# Substitutions in a minibinder directed at Mahella FliJ

Target, the flagellar protein FliJ from Mahella: MKRFSFRLQSVLNYRGQLEKDLEDRLALKNKELLEQRDKVDILKRYNDWACDELESNLQVGCDANTARTYGDYIKRLGMDIKDQQRRLAELQYEADNIRAQLIKAAQDEKILSTLRDKYWQTYVREFYHEEEKVIDSVLSHKYFEEKENA

Starting design, an 88-residue minibinder: MKKEDSELVRLILRFLDSDFGDLEDVLEEFAKKWENMTDDELEDILEFIEVMEEIYKESFNKDYSEKLKKLIKSFIKLLKKRKKEKKK

Predicted complex (target, then binder):
Amino acid sequence: MKRFSFRLQSVLNYRGQLEKDLEDRLALKNKELLEQRDKVDILKRYNDWACDELESNLQVGCDANTARTYGDYIKRLGMDIKDQQRRLAELQYEADNIRAQLIKAAQDEKILSTLRDKYWQTYVREFYHEEEKVIDSVLSHKYFEEKENA
Amino acid sequence: MKKEDSELVRLILRFLDSDFGDLEDVLEEFAKKWENMTDDELEDILEFIEVMEEIYKESFNKDYSEKLKKLIKSFIKLLKKRKKEKKK
């Protein structure tokens, strides 16, 4: 009896490896997302602090240079926040794309592995059926020999 | 992988990737090749399509699953007709 062979084994192996590679890529991208989210949060905290300090100084009375310094800093923080939010959106888009590819790779692997499992079950059934034929052939030959010699 | 199996494998890969709108192109390629394929190869393709339908039935893409169901029915009729013609 022939050994079991799955015609699409190389494709199944490749799709499994692709799935693993995409899992790793997604994990790295999710880490980048967390780091970028933390950056935005930190900048927002500095912005809140700077706004509170400006308000406090204005209530007490401050010179124009102090007010301008806080105003310029707040303006720069706002620009930085907007830039980092844009980068966060880019990272999210990339993560969504990787996630879509991962779902497809997982579906392909499931389809191919399910097909292989069905072929394996057929092979196992045929293997045991062939074993039964060999046993029956041997028993029939021995019975025929005994009948002729009798 | 045998050379004879490379055309079967290529077609199966085309079906595998067809869930995003390429099904008509894959069916056109199949229509050109099916008469030159053995009954065993065609049964392999049918089994593959049946497995695809099983997987996509549970997915978000129900339209594709319904297309696969219709294809399976047509394919079964085609195989029955072809086997009758070979027994003549």
């Amino acid at each position: 009896m022939k050994r079991f062979s799955f015609r699409l084994q190389s494709v199944l192996n490749y799709r499994g490896q692709l799935e693993k590679d995409l899992e790793d890529r997604l994990a790295l991208k999710n880490k980048e997302l967390l780091e970028q989210r933390d950056k935005v949060d930190i900048l927002k905290r500095y912005n809140d602090w700077a706004c509170d300090e400006l308000e406090s100084n204005l209530q007490v009375g401050c010179d124009a240079n102090t007010a301008r310094t806080y105003g310029d800093y707040i303006k720069r923080l706002g620009m930085d926040i907007k830039d980092q939010q844009r980068r966060l959106a880019e990272l999210q888009y990339e993560a969504d794309n990787i996630r879509a590819q991962l779902i497809k790779a997982a579906q392909d692997e499931k389809i191919l592995s399910t097909l292989r499992d069905k072929y394996w079950q057929t092979y196992v059934r045929e293997f045991y059926h062939e074993e039964e034929k060999v046993i029956d052939s041997v028993l029939s030959h021995k019975y025929f020999e005994e009948k002729e010699n009798a | 992988m045998k050379k004879e199996d490379s055309e079967l494998v290529r077609l199966i890969l085309r079906f595998l990737d067809s869930d995003f709108g390429d099904l008509e192109d894959v069916l056109e390629e199949f229509a050109k090749k099916w008469e030159n394929m053995t009954d065993d190869e065609l049964e392999d393709i049918l089994e593959f399509i049946e497995v695809m339908e099983e997987i996509y039935k549970e997915s978000f893409n129900k339209d594709y699953s319904e297309k696969l169901k219709k294809l399976i029915k047509s394919f079964i009729k085609l195989l029955k007709k072809r086997k009758k013609e070979k027994k003549k």

The site comprised target loop residues R7 and L8 and two helical stretches, S10 to R15 and K104 to Y119, which mix hydrophobic and charged side chains. Binder helices 1 and 3 made most of the starting contacts. All structures and binding outcomes described here were computed rather than measured.

Each candidate was built from and compared with the template, the best design up to that point. Substitutions always refer to the binder.

## D5F and I55L

D5, in a loop, had no stable contact, while I55 in helix 3 lay against target K110 and I111. There was reason to expect much weaker binding with this pair. No reliable complex emerged, so the cause could not be traced.

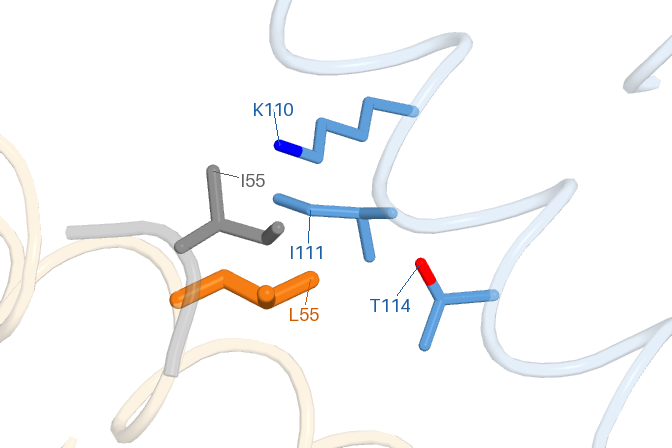
I55L beside target K110, I111 and T114, with the old side chain gray, the new one orange and target residues blue. Here and below, any dashes link polar atoms that lie close in one sampled model; the text counts only contacts that most of the models share.

## M1F, L8K, D19Y and M52I

M1 was unengaged, L8 touched target R7, D19 formed a salt bridge with target K104, and M52 touched target I111. For predicted binding, the set was strongly detrimental, and the binder's placement became uncertain. Removing a salt bridge and putting lysine near arginine may both have contributed.

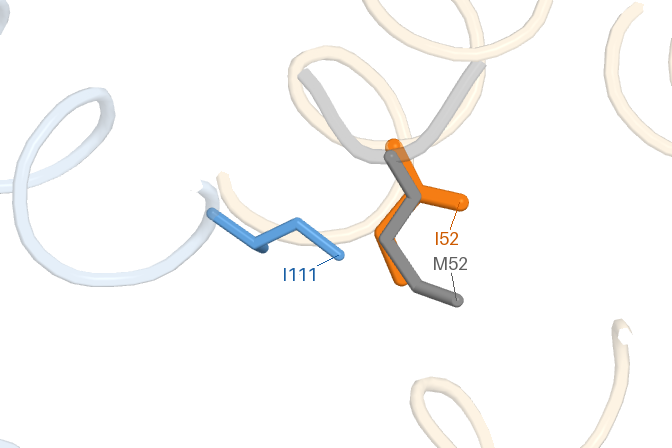
M52I beside target I111.

## L8Q, L16Y, E47W and V51I

L8 met target R7, and L16 met target D108 and I111 while its backbone hydrogen-bonded to K104. E47 touched target L115, and V51 touched target I111, T114 and K118. With these substitutions, the binder was predicted to underperform the template by far. No dependable pose was found, possibly because larger side chains crowded the target helix.

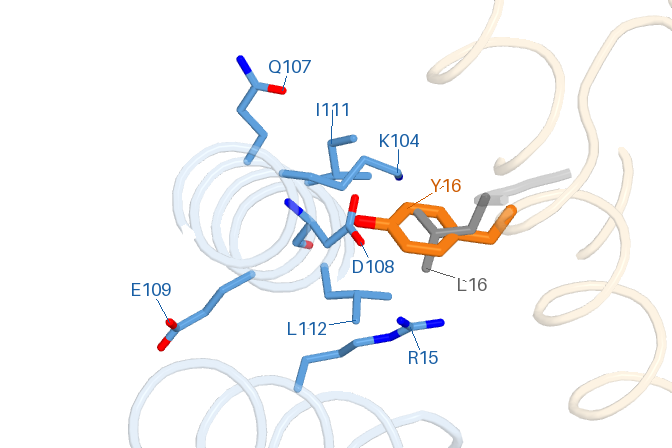
L16Y among target R15, K104, D108, I111 and L112.

## D17Q, E47M, F48E and V51A

D17 formed a salt bridge with target R15, though near the like-charged D108. E47, F48 and V51 together covered target I111 and L115. Binding was expected to be far weaker, and no arrangement was convincing. A carboxylate at 48 and a small alanine at 51 would plausibly cover that hydrophobic patch poorly.

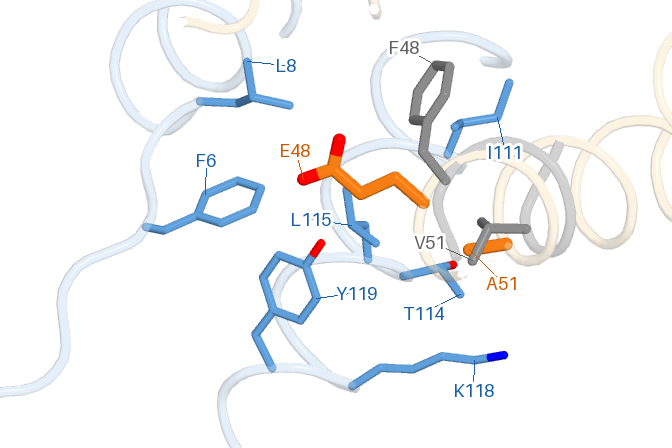
V51A and F48E, laid onto the earlier design's pose, near target I111, T114, L115 and K118.

## V9I, L16F, M52I and E54Q

V9 touched target L8, L16 and M52 shared target I111, and E54 grazed target K118. As far as modelled binding went, the combination was detrimental. The pose was unresolved, leaving it unclear whether altered hydrophobic shapes or the lost charge mattered.

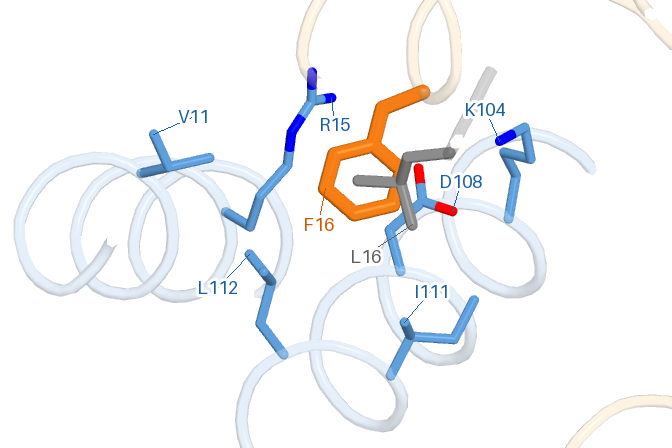
L16F among target V11, R15, D108, I111 and L112.

## E47I and V51F

In helix 3, E47 rested against target L115, and V51 against target I111, T114 and K118. The candidate was predicted to fall far short of the template. It could not be positioned reliably; a ring may have been too bulky for position 51.

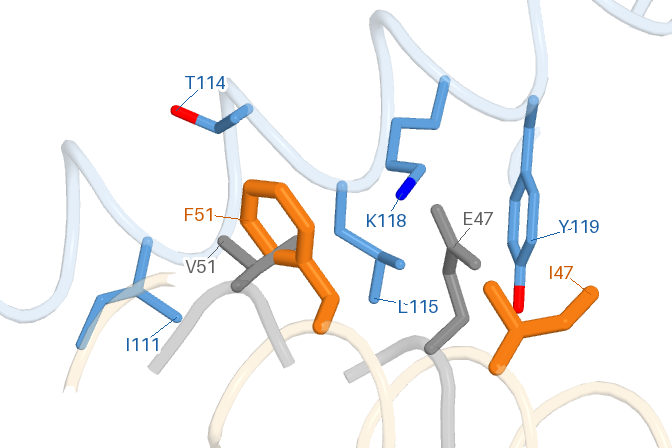
V51F and E47I facing target I111, T114, L115, K118 and Y119.

## D5V and F48W

D5 lacked a lasting partner, whereas F48 covered target I111 and L115. There was reason to expect a large loss of binding. No trustworthy complex was obtained. Tryptophan may have fitted the patch badly, although an effect of D5V could not be excluded.

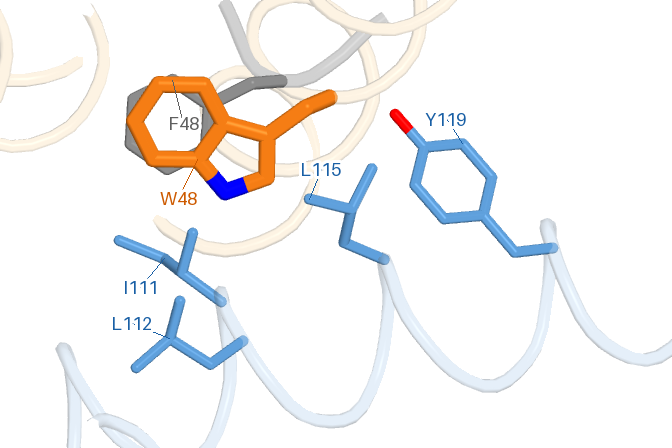
F48W, laid onto the earlier design's pose, near target I111, L112, L115 and Y119.

## L8H, D17N, F48I and Y56Q

L8 touched target R7, D17 paired with target R15, and F48 covered target I111 and L115. Y56 hydrogen-bonded to target K104 and touched Q107. The set was detrimental to predicted binding.

I48 kept both partners, but H8 only brushed target L8, N17 offered R15 just a neutral hydrogen bond, and Q56 disengaged. Binder L16 gained target L112, while V9 lost target L8 and both D19 and F20 lost their links to K104. Weaker electrostatic anchoring may have contributed.

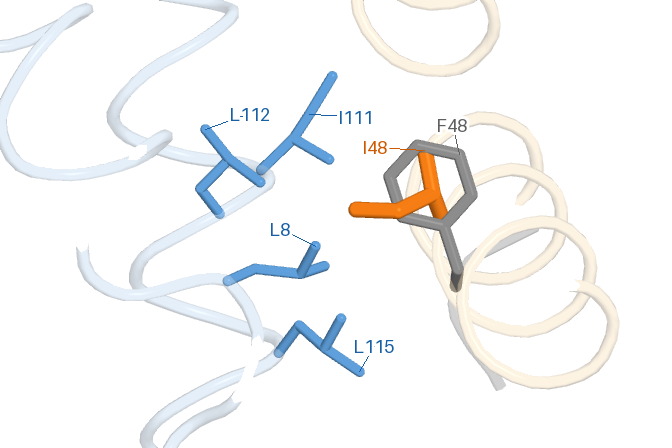
F48I near target L8, I111, L112 and L115.

## E41R, E47R and E54D

These helix 3 glutamates lay by target R7, L115 and K118, respectively, with E41 and E54 making only glancing contact. Thus modified, the binder was computed to underperform the template badly, without a credible pose. The new arginines may have been repelled by target R7 and K118.

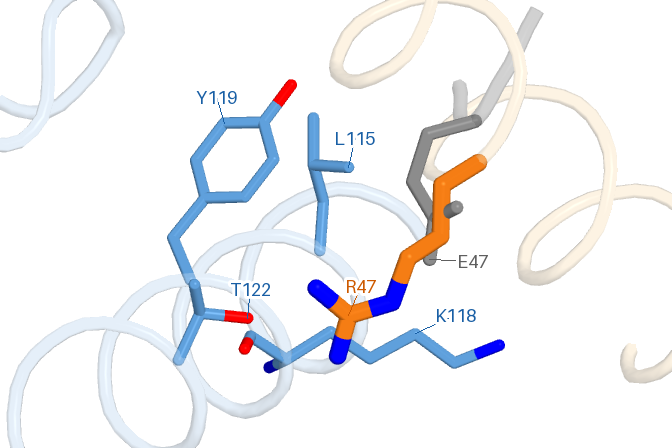
E47R, laid onto the earlier design's pose, near target L115, K118, Y119 and T122.

## V51T and S65A

V51 lay against target I111, T114 and K118, while S65 in helix 4 had no steady partner. There was reason to expect stronger binding, and the candidate became the template.

T51 touched target I111, T114 and L115 and hydrogen-bonded to K118; A65 stayed unengaged. Threonine keeps valine's branched shape while adding a hydroxyl, which probably suited this border between hydrophobic and charged surface. Its effect was not separated from that of S65A.

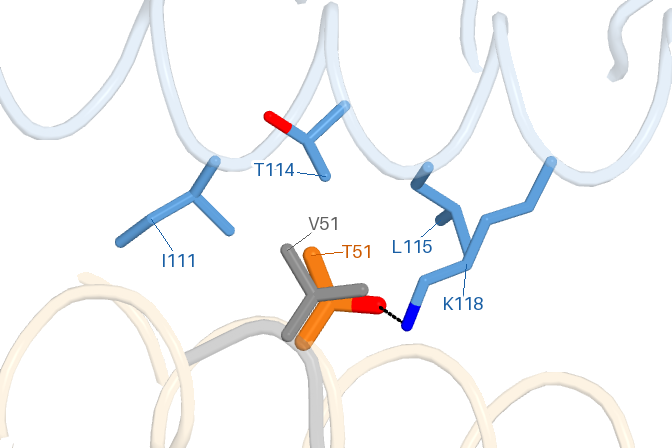
V51T among target I111, T114, L115 and K118.

## L13M, L16W, D17Q and M52Q

L13 touched target V11, L16 met target K104, D108 and I111, D17 paired with target R15, and M52 touched target I111. In terms of predicted binding, these substitutions were detrimental.

M13 added target Y14, Q52 kept I111, and W16 lay against V11, R15, D108 and L112. However, the backbone bond at 16, the salt bridges at 17 and 19, and the E47–L115 and T51–I111 contacts disappeared. The large indole may have displaced the binder.

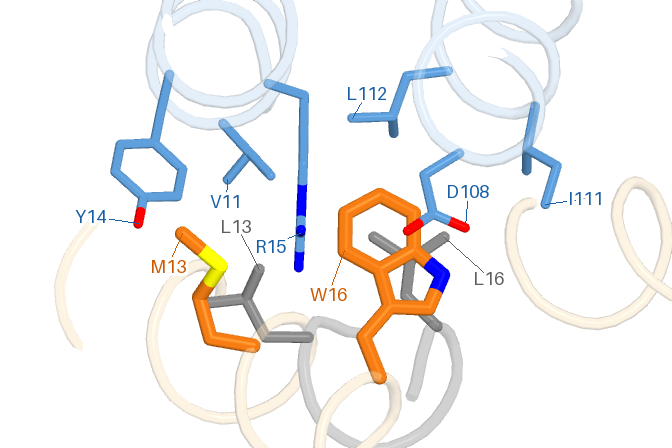
L16W and L13M near target V11, Y14, R15, D108 and L112.

## D5Y, L16W, E47V and T51S

In the template, D5 skimmed target R7, and L16 met target K104, D108 and I111. E47 touched target L115 and Y119 and paired with K118, to which T51 hydrogen-bonded. The candidate was predicted to trail the template by a wide margin. No pose was dependable, and bulk at 16 and the loss of threonine's methyl group were only possible causes.

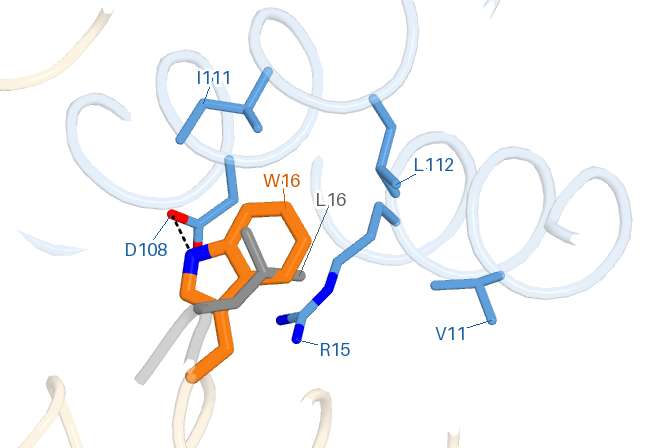
L16W near target V11, R15, D108, I111 and L112.

## L8Q, L16V, D19S and E47M

L8 touched target R7, L16 reached target D108 and I111, and D19 and E47 formed salt bridges with target K104 and K118, respectively. Weaker binding was expected for this combination.

Q8 hydrogen-bonded to target R7, and M47 kept L115 and Y119, but both salt bridges vanished and the shorter V16 missed I111. These losses presumably outweighed the new bond.

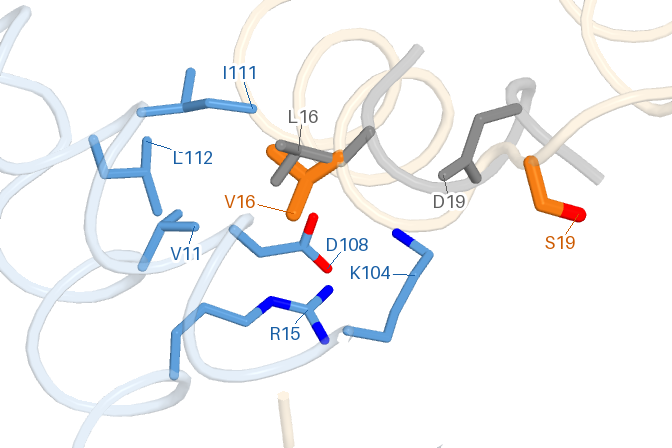
L16V and D19S near target R15, K104, D108 and I111.

## E4L, V9S and E41D

E4, in the N-terminal loop, was unengaged, V9 touched target V11, and E41 scarcely reached target R7. For modelled binding, the set was beneficial and was carried forward.

D41 formed a salt bridge with target R7, which also gained a backbone hydrogen bond from binder D40. L4 and S9 only grazed the region around target S10. Binder M1 gained target Y14 and L13 gained R15, while L8 lost R7 and E47 lost L115 and K118. Better anchoring of R7 was a plausible, though unisolated, cause.

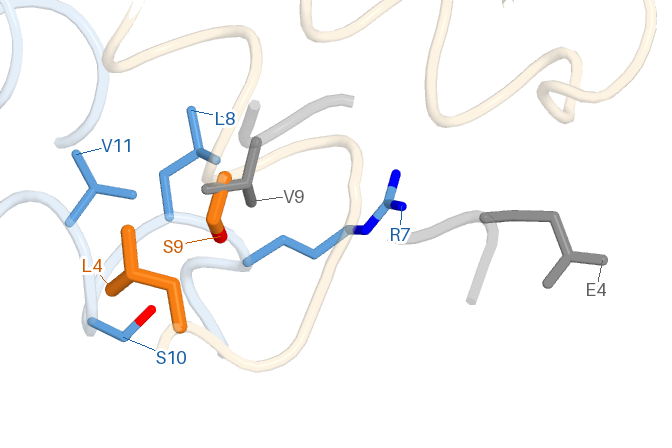
V9S and E4L near target R7, L8, S10 and V11.

## L16Q and T51W

L16 lay against target R15 and D108, with its backbone bonded to K104. T51 touched target I111, T114 and L115 and bonded to K118. With this pair, the binder was predicted to underperform the template.

Q16 added hydrogen bonds to target R15 and the D108 backbone, and W51 to T114 and the I111 backbone. Yet the bond to K118 was lost, as were binder D44's bond to Y119 and M1's contact with Y14. E47 switched from packing to hydrogen bonding with Y119. The new bonds may have come at the expense of overall fit.

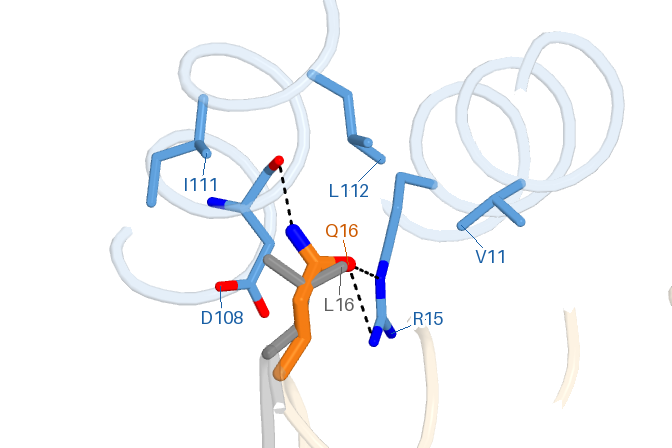
L16Q near target V11, R15, D108, I111 and L112.

## K3D, L13H, L27Q and I55Y

K3 and L27 had no stable partners. L13 touched target V11, Y14 and R15, and I55 touched target K110 and I111. There was reason to expect tighter binding, and all four substitutions entered the template.

H13 kept target V11 and Y14 and hydrogen-bonded to R15, including through backbone. Y55 extended to target Q107, D3 brushed S10, and Q27 stayed unengaged. Binder D17 no longer sat close to target D108. Rings bearing polar groups may have suited these partly polar patches, although no single substitution could be credited.

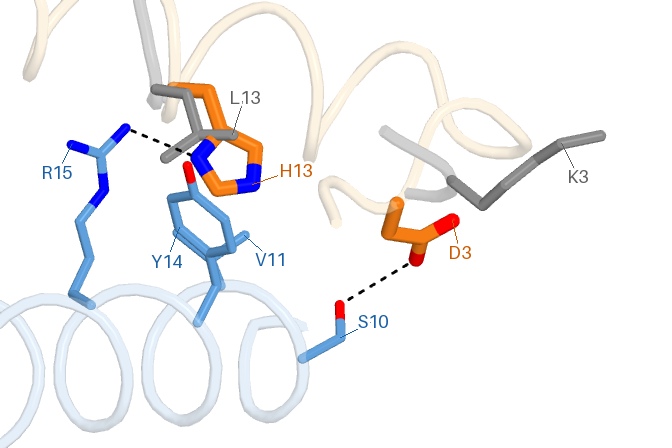
L13H and K3D near target S10, V11, Y14 and R15.

## E47S and Y56K

E47 now rested against target Y119, and Y56 against target I111. The pair was about neutral for predicted binding and was not retained. S47 kept Y119, while K56 merely grazed Q107, suggesting that neither original side chain was essential at this stage.

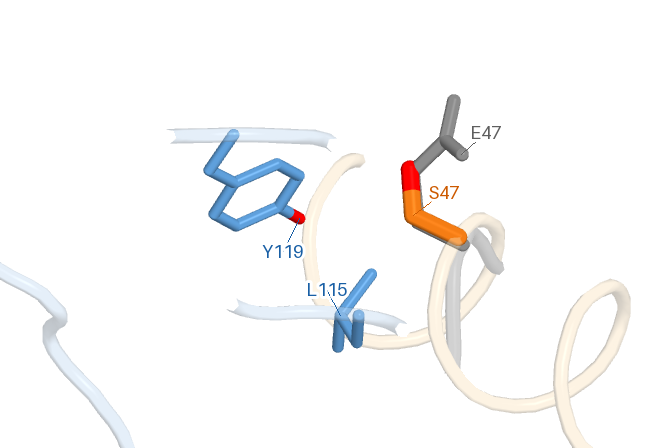
E47S near target L115 and Y119.

## K2N and L71V

Neither K2, in the N-terminal loop, nor L71, in helix 4, contacted the target consistently. The candidate was predicted to roughly match the template, which was kept. Both replacements also stayed off the interface, probably explaining the similarity.

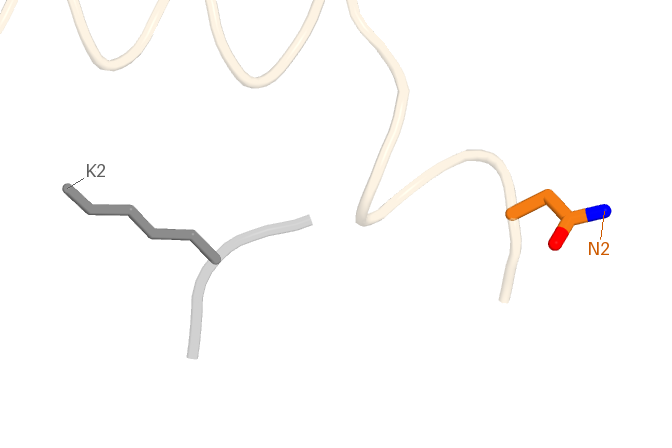
K2N, with the old binder laid onto the new pose and no target residue near enough to draw.

## The final design and what the target favors

The best design overall carried K3D, E4L, V9S, L13H, L27Q, E41D, V51T, I55Y and S65A. It was predicted to bind far better than the starting design, with a confidently modelled interface.

Final sequence: MKDLDSELSRLIHRFLDSDFGDLEDVQEEFAKKWENMTDDDLEDILEFIETMEEYYKESFNKDYAEKLKKLIKSFIKLLKKRKKEKKK

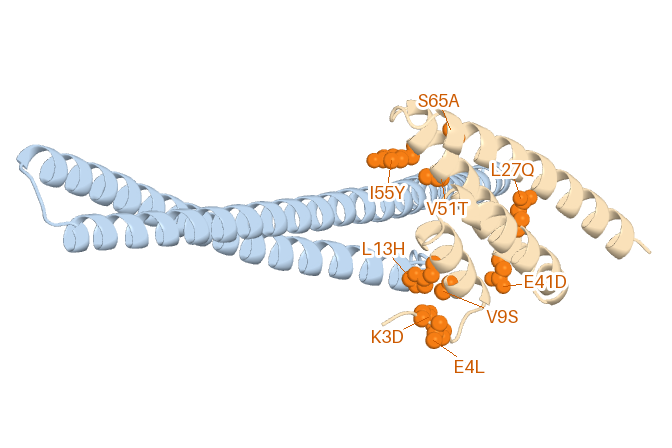
The final complex, with the target pale blue, the binder pale orange and side chains differing from the start as orange spheres.

Every candidate combined substitutions, so preferences at individual positions remain inferences. The predictions favored a hydrophobic center, with binder F48, T51 and M52 covering target I111, and F48 extending to L112 and L115. Position 51 did best with compact threonine, which also bonded to target K118. In helix 1, they favored keeping L8, which lay with I12 against target L8, and L16 against target R15, D108 and L112.

Around this center, the predictions favored acidic side chains facing basic ones: binder D41 and D44 at target R7, D17 at R15, and E54 at K118. Polar rings suited the margins, with binder H13 at target V11, Y14 and R15, and Y55 at Q107, K110 and I111.

The predictions argued against replacing L16, F48 or D17, placing aromatic bulk at 51, or introducing positive charge near target R7 and K118. Additional hydrogen bonds were not enough when established contacts were lost.